Biochemist: The target is a bAvd-like domain-containing protein from Bacteria candidate phyla, possibly a single domain of it: MIHKIYELYKSFHDFLRLFPKSEKYSLGQKIENTILEILEFSLQAASASKQEKTALLKTTDIKLNLLKILIRLANEIKAIDNKKYLILQEKLQEIGKMIGGWMRYLN

The starting binder is a nanobody: QLQLVESGGGLVQAGGSMRLSCAASGSIGYDLRGWHRQAPGKQRELVAAIQEFIISYDDSVKGRFTISRDNTKNTVYLQMNSLKVEDTAVYYCARRRFEARAEKLYWGQGTQVTVSS

Predicted structure:
Amino acid sequence: MIHKIYELYKSFHDFLRLFPKSEKYSLGQKIENTILEILEFSLQAASASKQEKTALLKTTDIKLNLLKILIRLANEIKAIDNKKYLILQEKLQEIGKMIGGWMRYLN
Amino acid sequence: QLQLVESGGGLVQAGGSMRLSCAASGSIGYDLRGWHRQAPGKQRELVAAIQEFIISYDDSVKGRFTISRDNTKNTVYLQMNSLKVEDTAVYYCARRRFEARAEKLYWGQGTQVTVSS
Repeated sequence: MIHKIYELYKSFHDFLRLFPKSEKYSLGQKIENTILEILEFSLQAASASKQEKTALLKTTDIKLNLLKILIRLANEIKAIDNKKYLILQEKLQEIGKMIGGWMRYLN
Repeated sequence: QLQLVESGGGLVQAGGSMRLSCAASGSIGYDLRGWHRQAPGKQRELVAAIQEFIISYDDSVKGRFTISRDNTKNTVYLQMNSLKVEDTAVYYCARRRFEARAEKLYWGQGTQVTVSS
């Protein structure tokens, strides 16, 4: 999971360099910060108790759903093209299934 | 094609130790790996799970059991110390593989662990 979030960040960081100036420091920065929050929560979950892990992963899943919406918006306003959009959405779907898998284990 | 090969089960006296191994065919250490157990007349329950830095233990084994991995051998271990009679069960290794549109769950054959008093 951590590796997949790292690869998502790396891909988005590369795409952010090509964002229009009007969006780079607003939508673009919000997306980047949200990815970094997801990474931070995932690392925090590594040492958390079973109950705390469940709460952290639930929060992470909500943040991931926010990312899906923001990345769709980035595509709709043409800050990223359809190829970049599909690359990011595939990574988000994989991470979402990993979070779901952990939450099923911890119940 | 994913296969799981378990080893290390058997008979042990209470207070003893045992190490279970689960080698997986193919790929990388980013899948969710785990050990479950099923005692007679009970449901299969999670014992321990690992994915990268994220580890979880059932409360009944915390401090006695340790899950670890060797990515070079694509193998997950369960070190079981201070074994109790209530740890007697069939132990199954598990692997969850995640793809964009699919989640696949794979089980080993199971290995009997018997703890005698």

Where do they meet?

Structural biologist: The nanobody covers the target's N-terminal M1, I2 and H3 and a helical surface that includes W102 and Y105. Every structure and effect on binding here is computed, not measured. Numbering is sequential along each chain, with no antibody scheme. Each step makes one substitution in the template, the best design so far.

Biochemist: What verdict would you give F98K, in CDR3?

Structural biologist: Unfavourable; predicted binding goes down. The binder's ring lies against target K97, M98 and G101. Lysine would put a positive charge beside K97 and remove the flat packing surface, though this variant cannot be placed reliably.

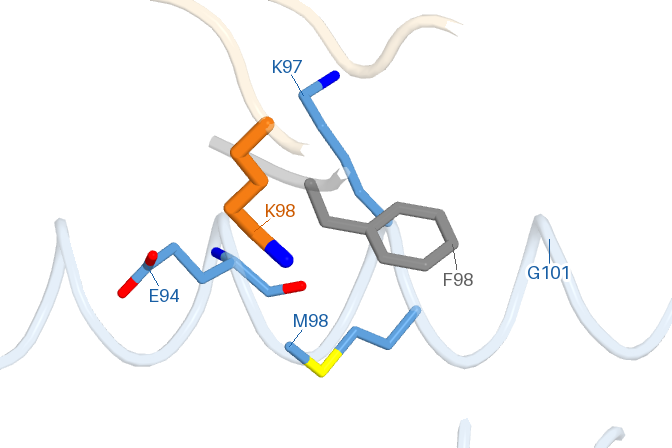
F98K laid onto the template's pose, with the old side chain gray, the new one orange, and target E94, K97, M98 and G101 blue. Throughout, dashed lines are the polar contacts of just the one model drawn; the text goes by what most predictions agree on, which may be fewer bonds.

Biochemist: Any binding benefit from E52D, in CDR2?

Structural biologist: None; it's a predicted liability. The glutamate rests against target M1, I2 and H3 and hydrogen-bonds to their backbone. Aspartate's shorter reach may matter, but its pose is uncertain.

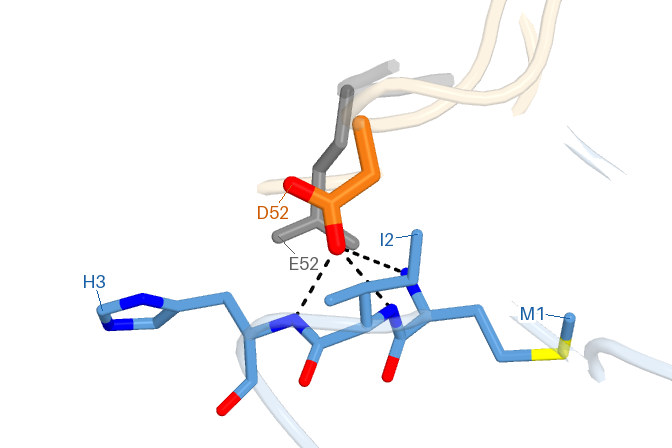
E52D beside target M1, I2 and H3.

Biochemist: Is S56T, also in CDR2, likely to gain or lose affinity?

Structural biologist: It's predicted to lose affinity. The serine touches target K53. Threonine branches close to the backbone and may fit awkwardly, although there is no dependable structure to confirm that.

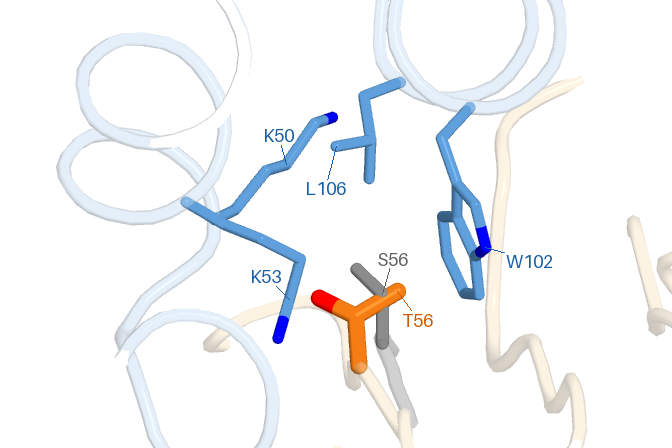
S56T with target K50, K53, W102 and L106.

Biochemist: How would Y30L, in CDR1, change engagement with the target?

Structural biologist: It weakens modelled engagement. The tyrosine leans on target H3, which may prefer an aromatic partner. Where the leucine variant sits is unresolved.

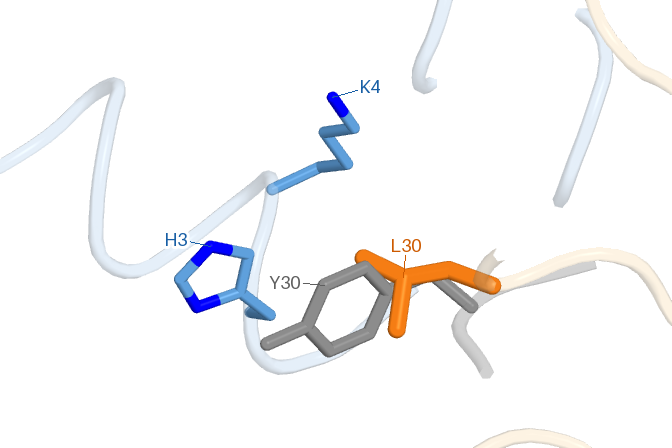
Y30L beside target H3 and K4.

Biochemist: Does E99T, in CDR3, hurt or help?

Structural biologist: It helps predicted binding greatly, and this variant becomes the template. The glutamate only grazes target E94 and K97; threonine grazes those and Q93. Elsewhere, binder Y30 gains contact with target K4, and binder S56 with target W102. Removing a negative charge near E94 may relieve repulsion, but such light contacts don't fully explain so large a gain.

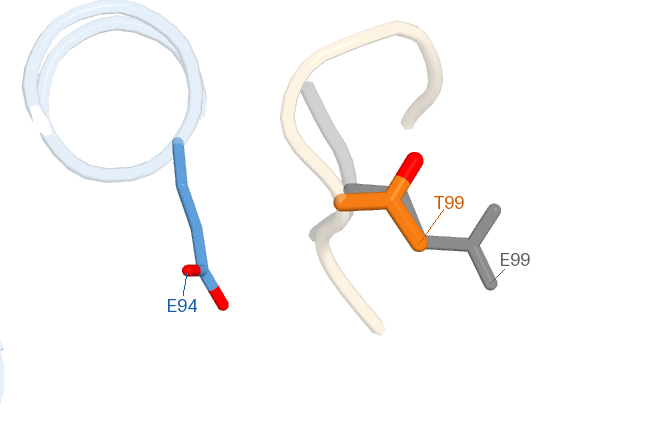
E99T beside target E94.

Biochemist: On this new template, any benefit from E52D?

Structural biologist: None; it's again a predicted liability. Aspartate keeps the backbone hydrogen bonds to target M1, I2 and H3 but stops packing against H3. Binder Y30 also loses target K4, and binder S56 loses target K53. With charge unchanged, glutamate's extra length seems to be what counts.

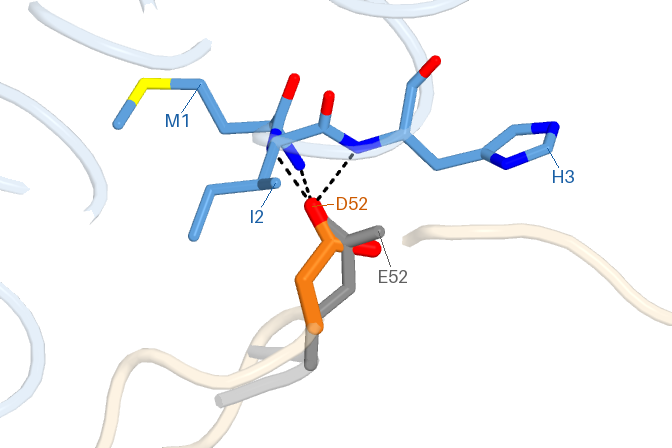
E52D with target M1, I2 and H3.

Biochemist: What's your verdict on F53L, next door in CDR2?

Structural biologist: Favourable; predicted binding goes up, and the template now carries it with E99T. Both side chains rest on target I2, while binder S56 loses contact with target K53. The smaller leucine may settle more comfortably, though no added contact accounts for the improvement.

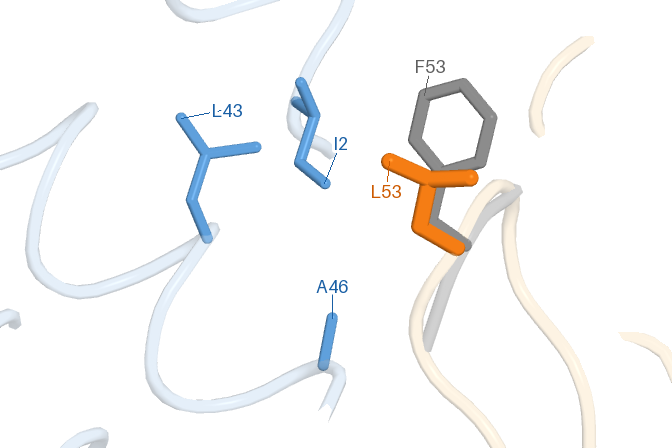
F53L with target I2, L43 and A46.

Biochemist: Should I55V, in the same loop, gain or lose affinity?

Structural biologist: Likely neither; computed affinity holds, and the template keeps isoleucine. Both residues hydrogen-bond to target K53 through their own backbone, which may be why trimming the side chain matters little.

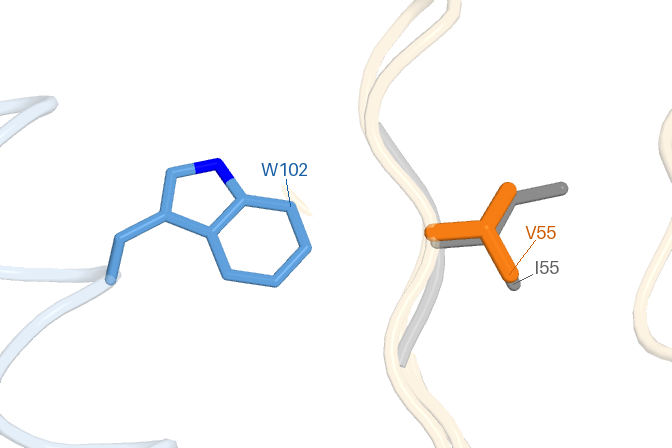
I55V with target W102.

Biochemist: How would F98L change engagement?

Structural biologist: It sharply weakens predicted engagement, leaving no trustworthy pose. Leucine is hydrophobic, yet evidently cannot replace the ring against target K97, M98 and G101. Taken with the lysine step, this suggests that the surface left open by a glycine suits a broad, flat side chain.

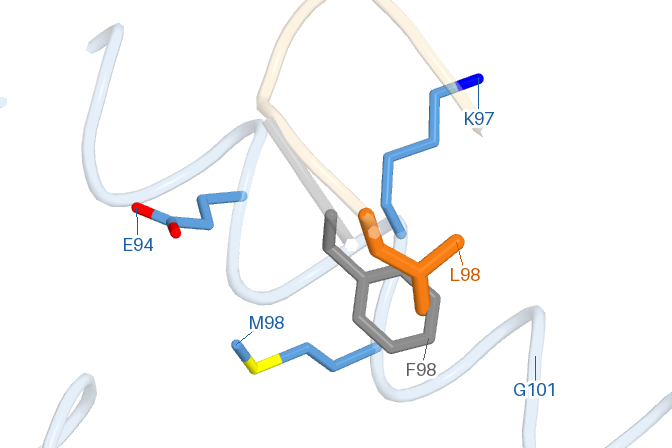
F98L with target E94, K97, M98 and G101.

Biochemist: Does E52I hurt or help?

Structural biologist: It hurts predicted binding badly. An isoleucine side chain cannot accept hydrogen bonds from the backbone of target M1, I2 and H3, and the variant has no reliable placement. Those backbone groups probably need a polar partner.

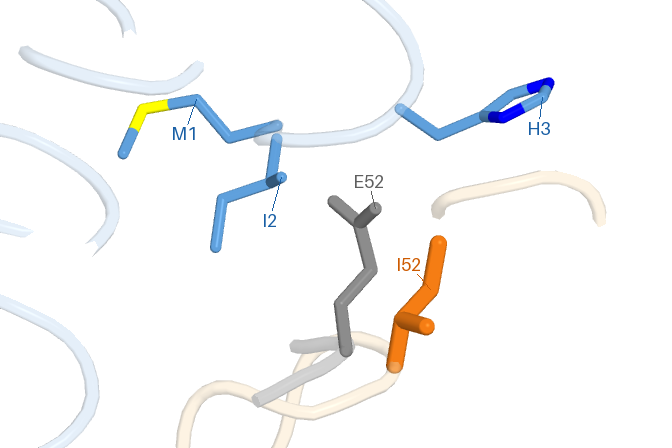
E52I beside target M1, I2 and H3.

Biochemist: What verdict would you give L53H?

Structural biologist: Unfavourable; modelled binding goes down. Leucine sits against target I2, whereas histidine gives that up and merely brushes target A46. Phenylalanine and leucine both make the I2 contact, so this spot appears to prefer a nonpolar residue.

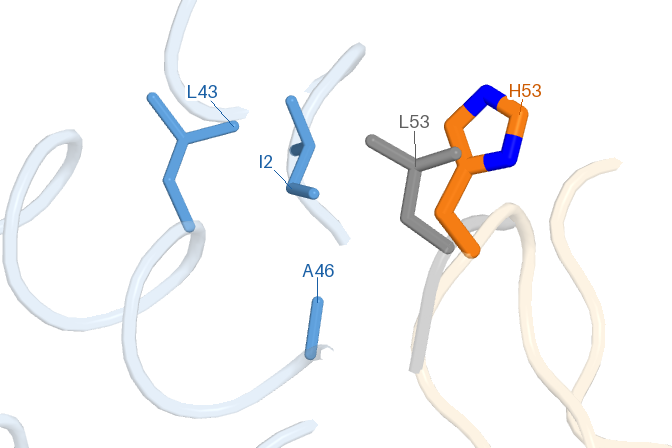
L53H with target I2, L43 and A46.

Biochemist: Any benefit from R101L, in CDR3?

Structural biologist: No benefit and no harm are predicted, so arginine stays. Either side chain only skims target K97 at this step, consistent with a tolerant position at the rim.

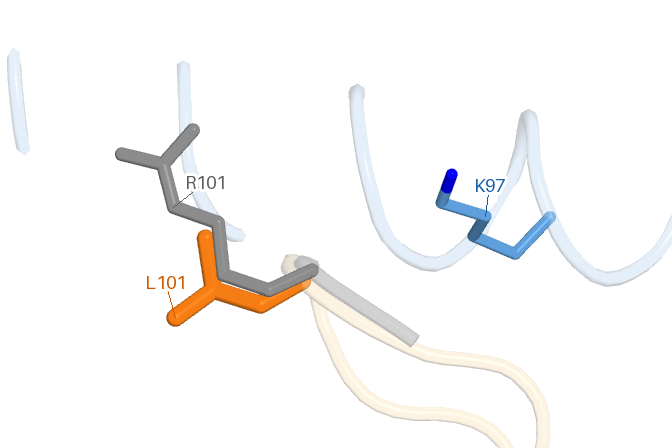
R101L beside target K97.

Biochemist: Is Q51Y, in CDR2, likely to gain or lose affinity?

Structural biologist: It's expected to lose a great deal. The glutamine touches target M1 and W102 and hydrogen-bonds to W102, linking the N-terminus to the helical surface. Tyrosine may be too bulky to fit there and keep that bond, though its own contacts are uncertain.

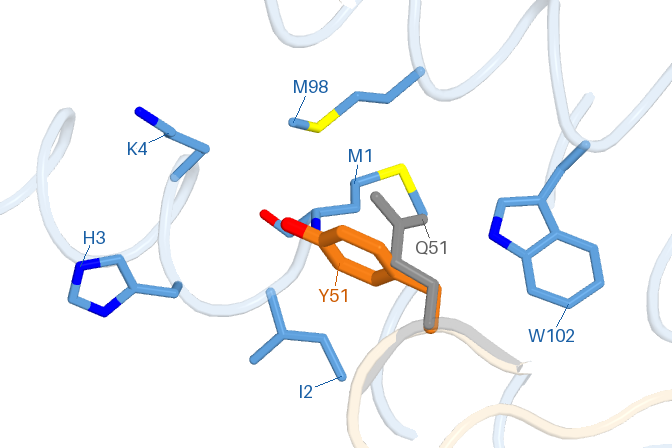
Q51Y laid onto the template's pose, with target M1, I2, H3, K4, M98 and W102.

Biochemist: How would Y30L change engagement on the present template?

Structural biologist: It weakens predicted engagement here too. The tyrosine now contacts target H3 alone, while leucine reaches both H3 and K4. Touching more residues is therefore no guarantee of improvement; the pairing of a ring with histidine may be worth more.

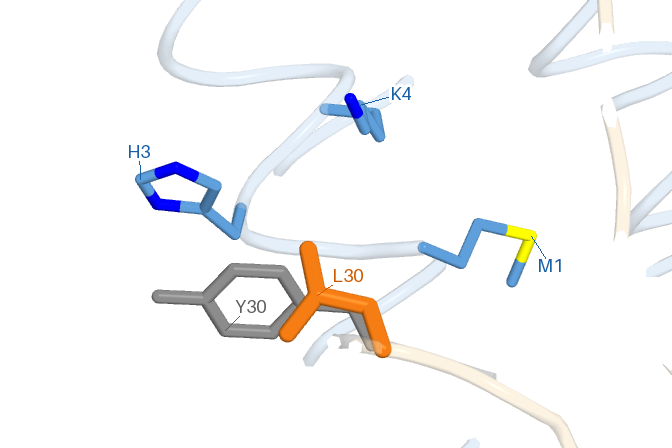
Y30L with target M1, H3 and K4.

Biochemist: Does S56L hurt or help?

Structural biologist: It helps predicted binding and joins the template. The serine by now touches only target W102. Leucine keeps that contact and extends to target K50, Y105 and L106, apparently filling a largely hydrophobic patch. Threonine, which fares worse on the starting template, is shorter and more polar, so it may add bulk without that reach.

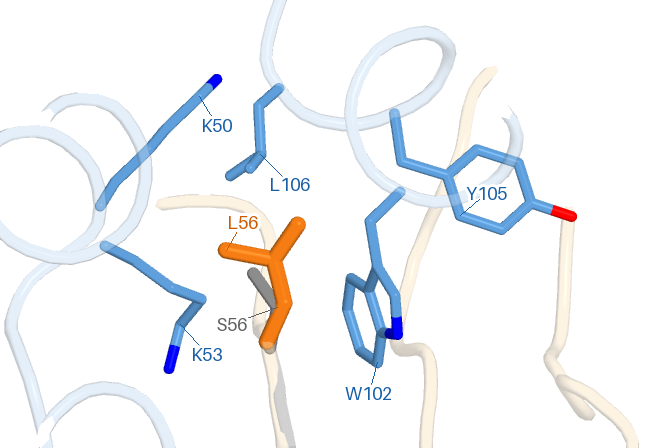
S56L with target K50, K53, W102, Y105 and L106.

Biochemist: What's your verdict on R96F, in CDR3?

Structural biologist: Strongly unfavourable; predicted binding drops steeply. The arginine lies near target R104, a like charge, but both packs against and hydrogen-bonds to target Y105. Phenylalanine retains only the packing. Binder L32, I54 and L56 also lose contact with target G101, I2 and Y105, respectively. The hydrogen bond may help seat the whole interface, outweighing any repulsion.

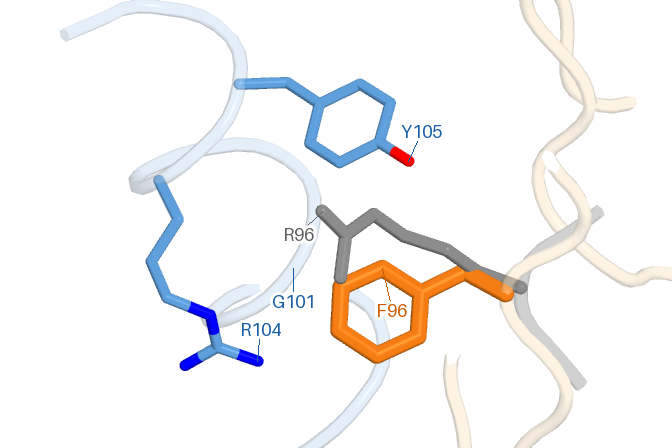
R96F with target G101, R104 and Y105.

Biochemist: Which design comes out best overall?

Structural biologist: The one carrying E99T, F53L and S56L, predicted to bind far better than the start, with a confidently modelled interface: QLQLVESGGGLVQAGGSMRLSCAASGSIGYDLRGWHRQAPGKQRELVAAIQELIILYDDSVKGRFTISRDNTKNTVYLQMNSLKVEDTAVYYCARRRFTARAEKLYWGQGTQVTVSS

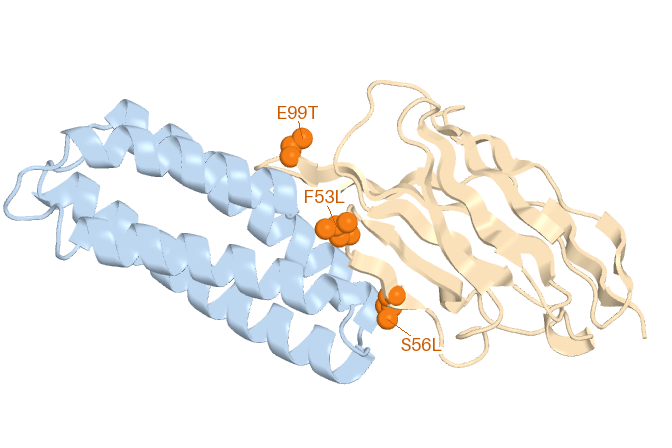
The whole final complex, with the target pale blue, the binder pale orange, and the side chains from E99T, F53L and S56L as orange spheres.

Biochemist: So what does this target want from a binder?

Structural biologist: The predictions favour largely hydrophobic cover over target W102 and Y105, supplied by binder L32, A49, I54 and L56 with framework H36 and L46. Binder Q51 and R96 add hydrogen bonds to W102 and Y105, respectively, and the ring of binder F98 lies over target K97, M98 and G101.

At the target's N-terminus, they favour glutamate at binder position 52 for the backbone, leucine at 53 against target I2, and tyrosine at 30 against target H3. Threonine is much preferred to glutamate at binder position 99, near target E94. In the final model, binder E103 forms a salt bridge with target R104, and binder R101 with target E90, although R101L, like I55V, is neutral on an earlier template.

On the binder, the predictions argue against removing the rings at 30 and 98, shortening E52 or making it hydrophobic, and placing histidine at 53 or threonine at 56. They also warn strongly against trading the hydrogen-bonding Q51 or R96 for an aromatic residue.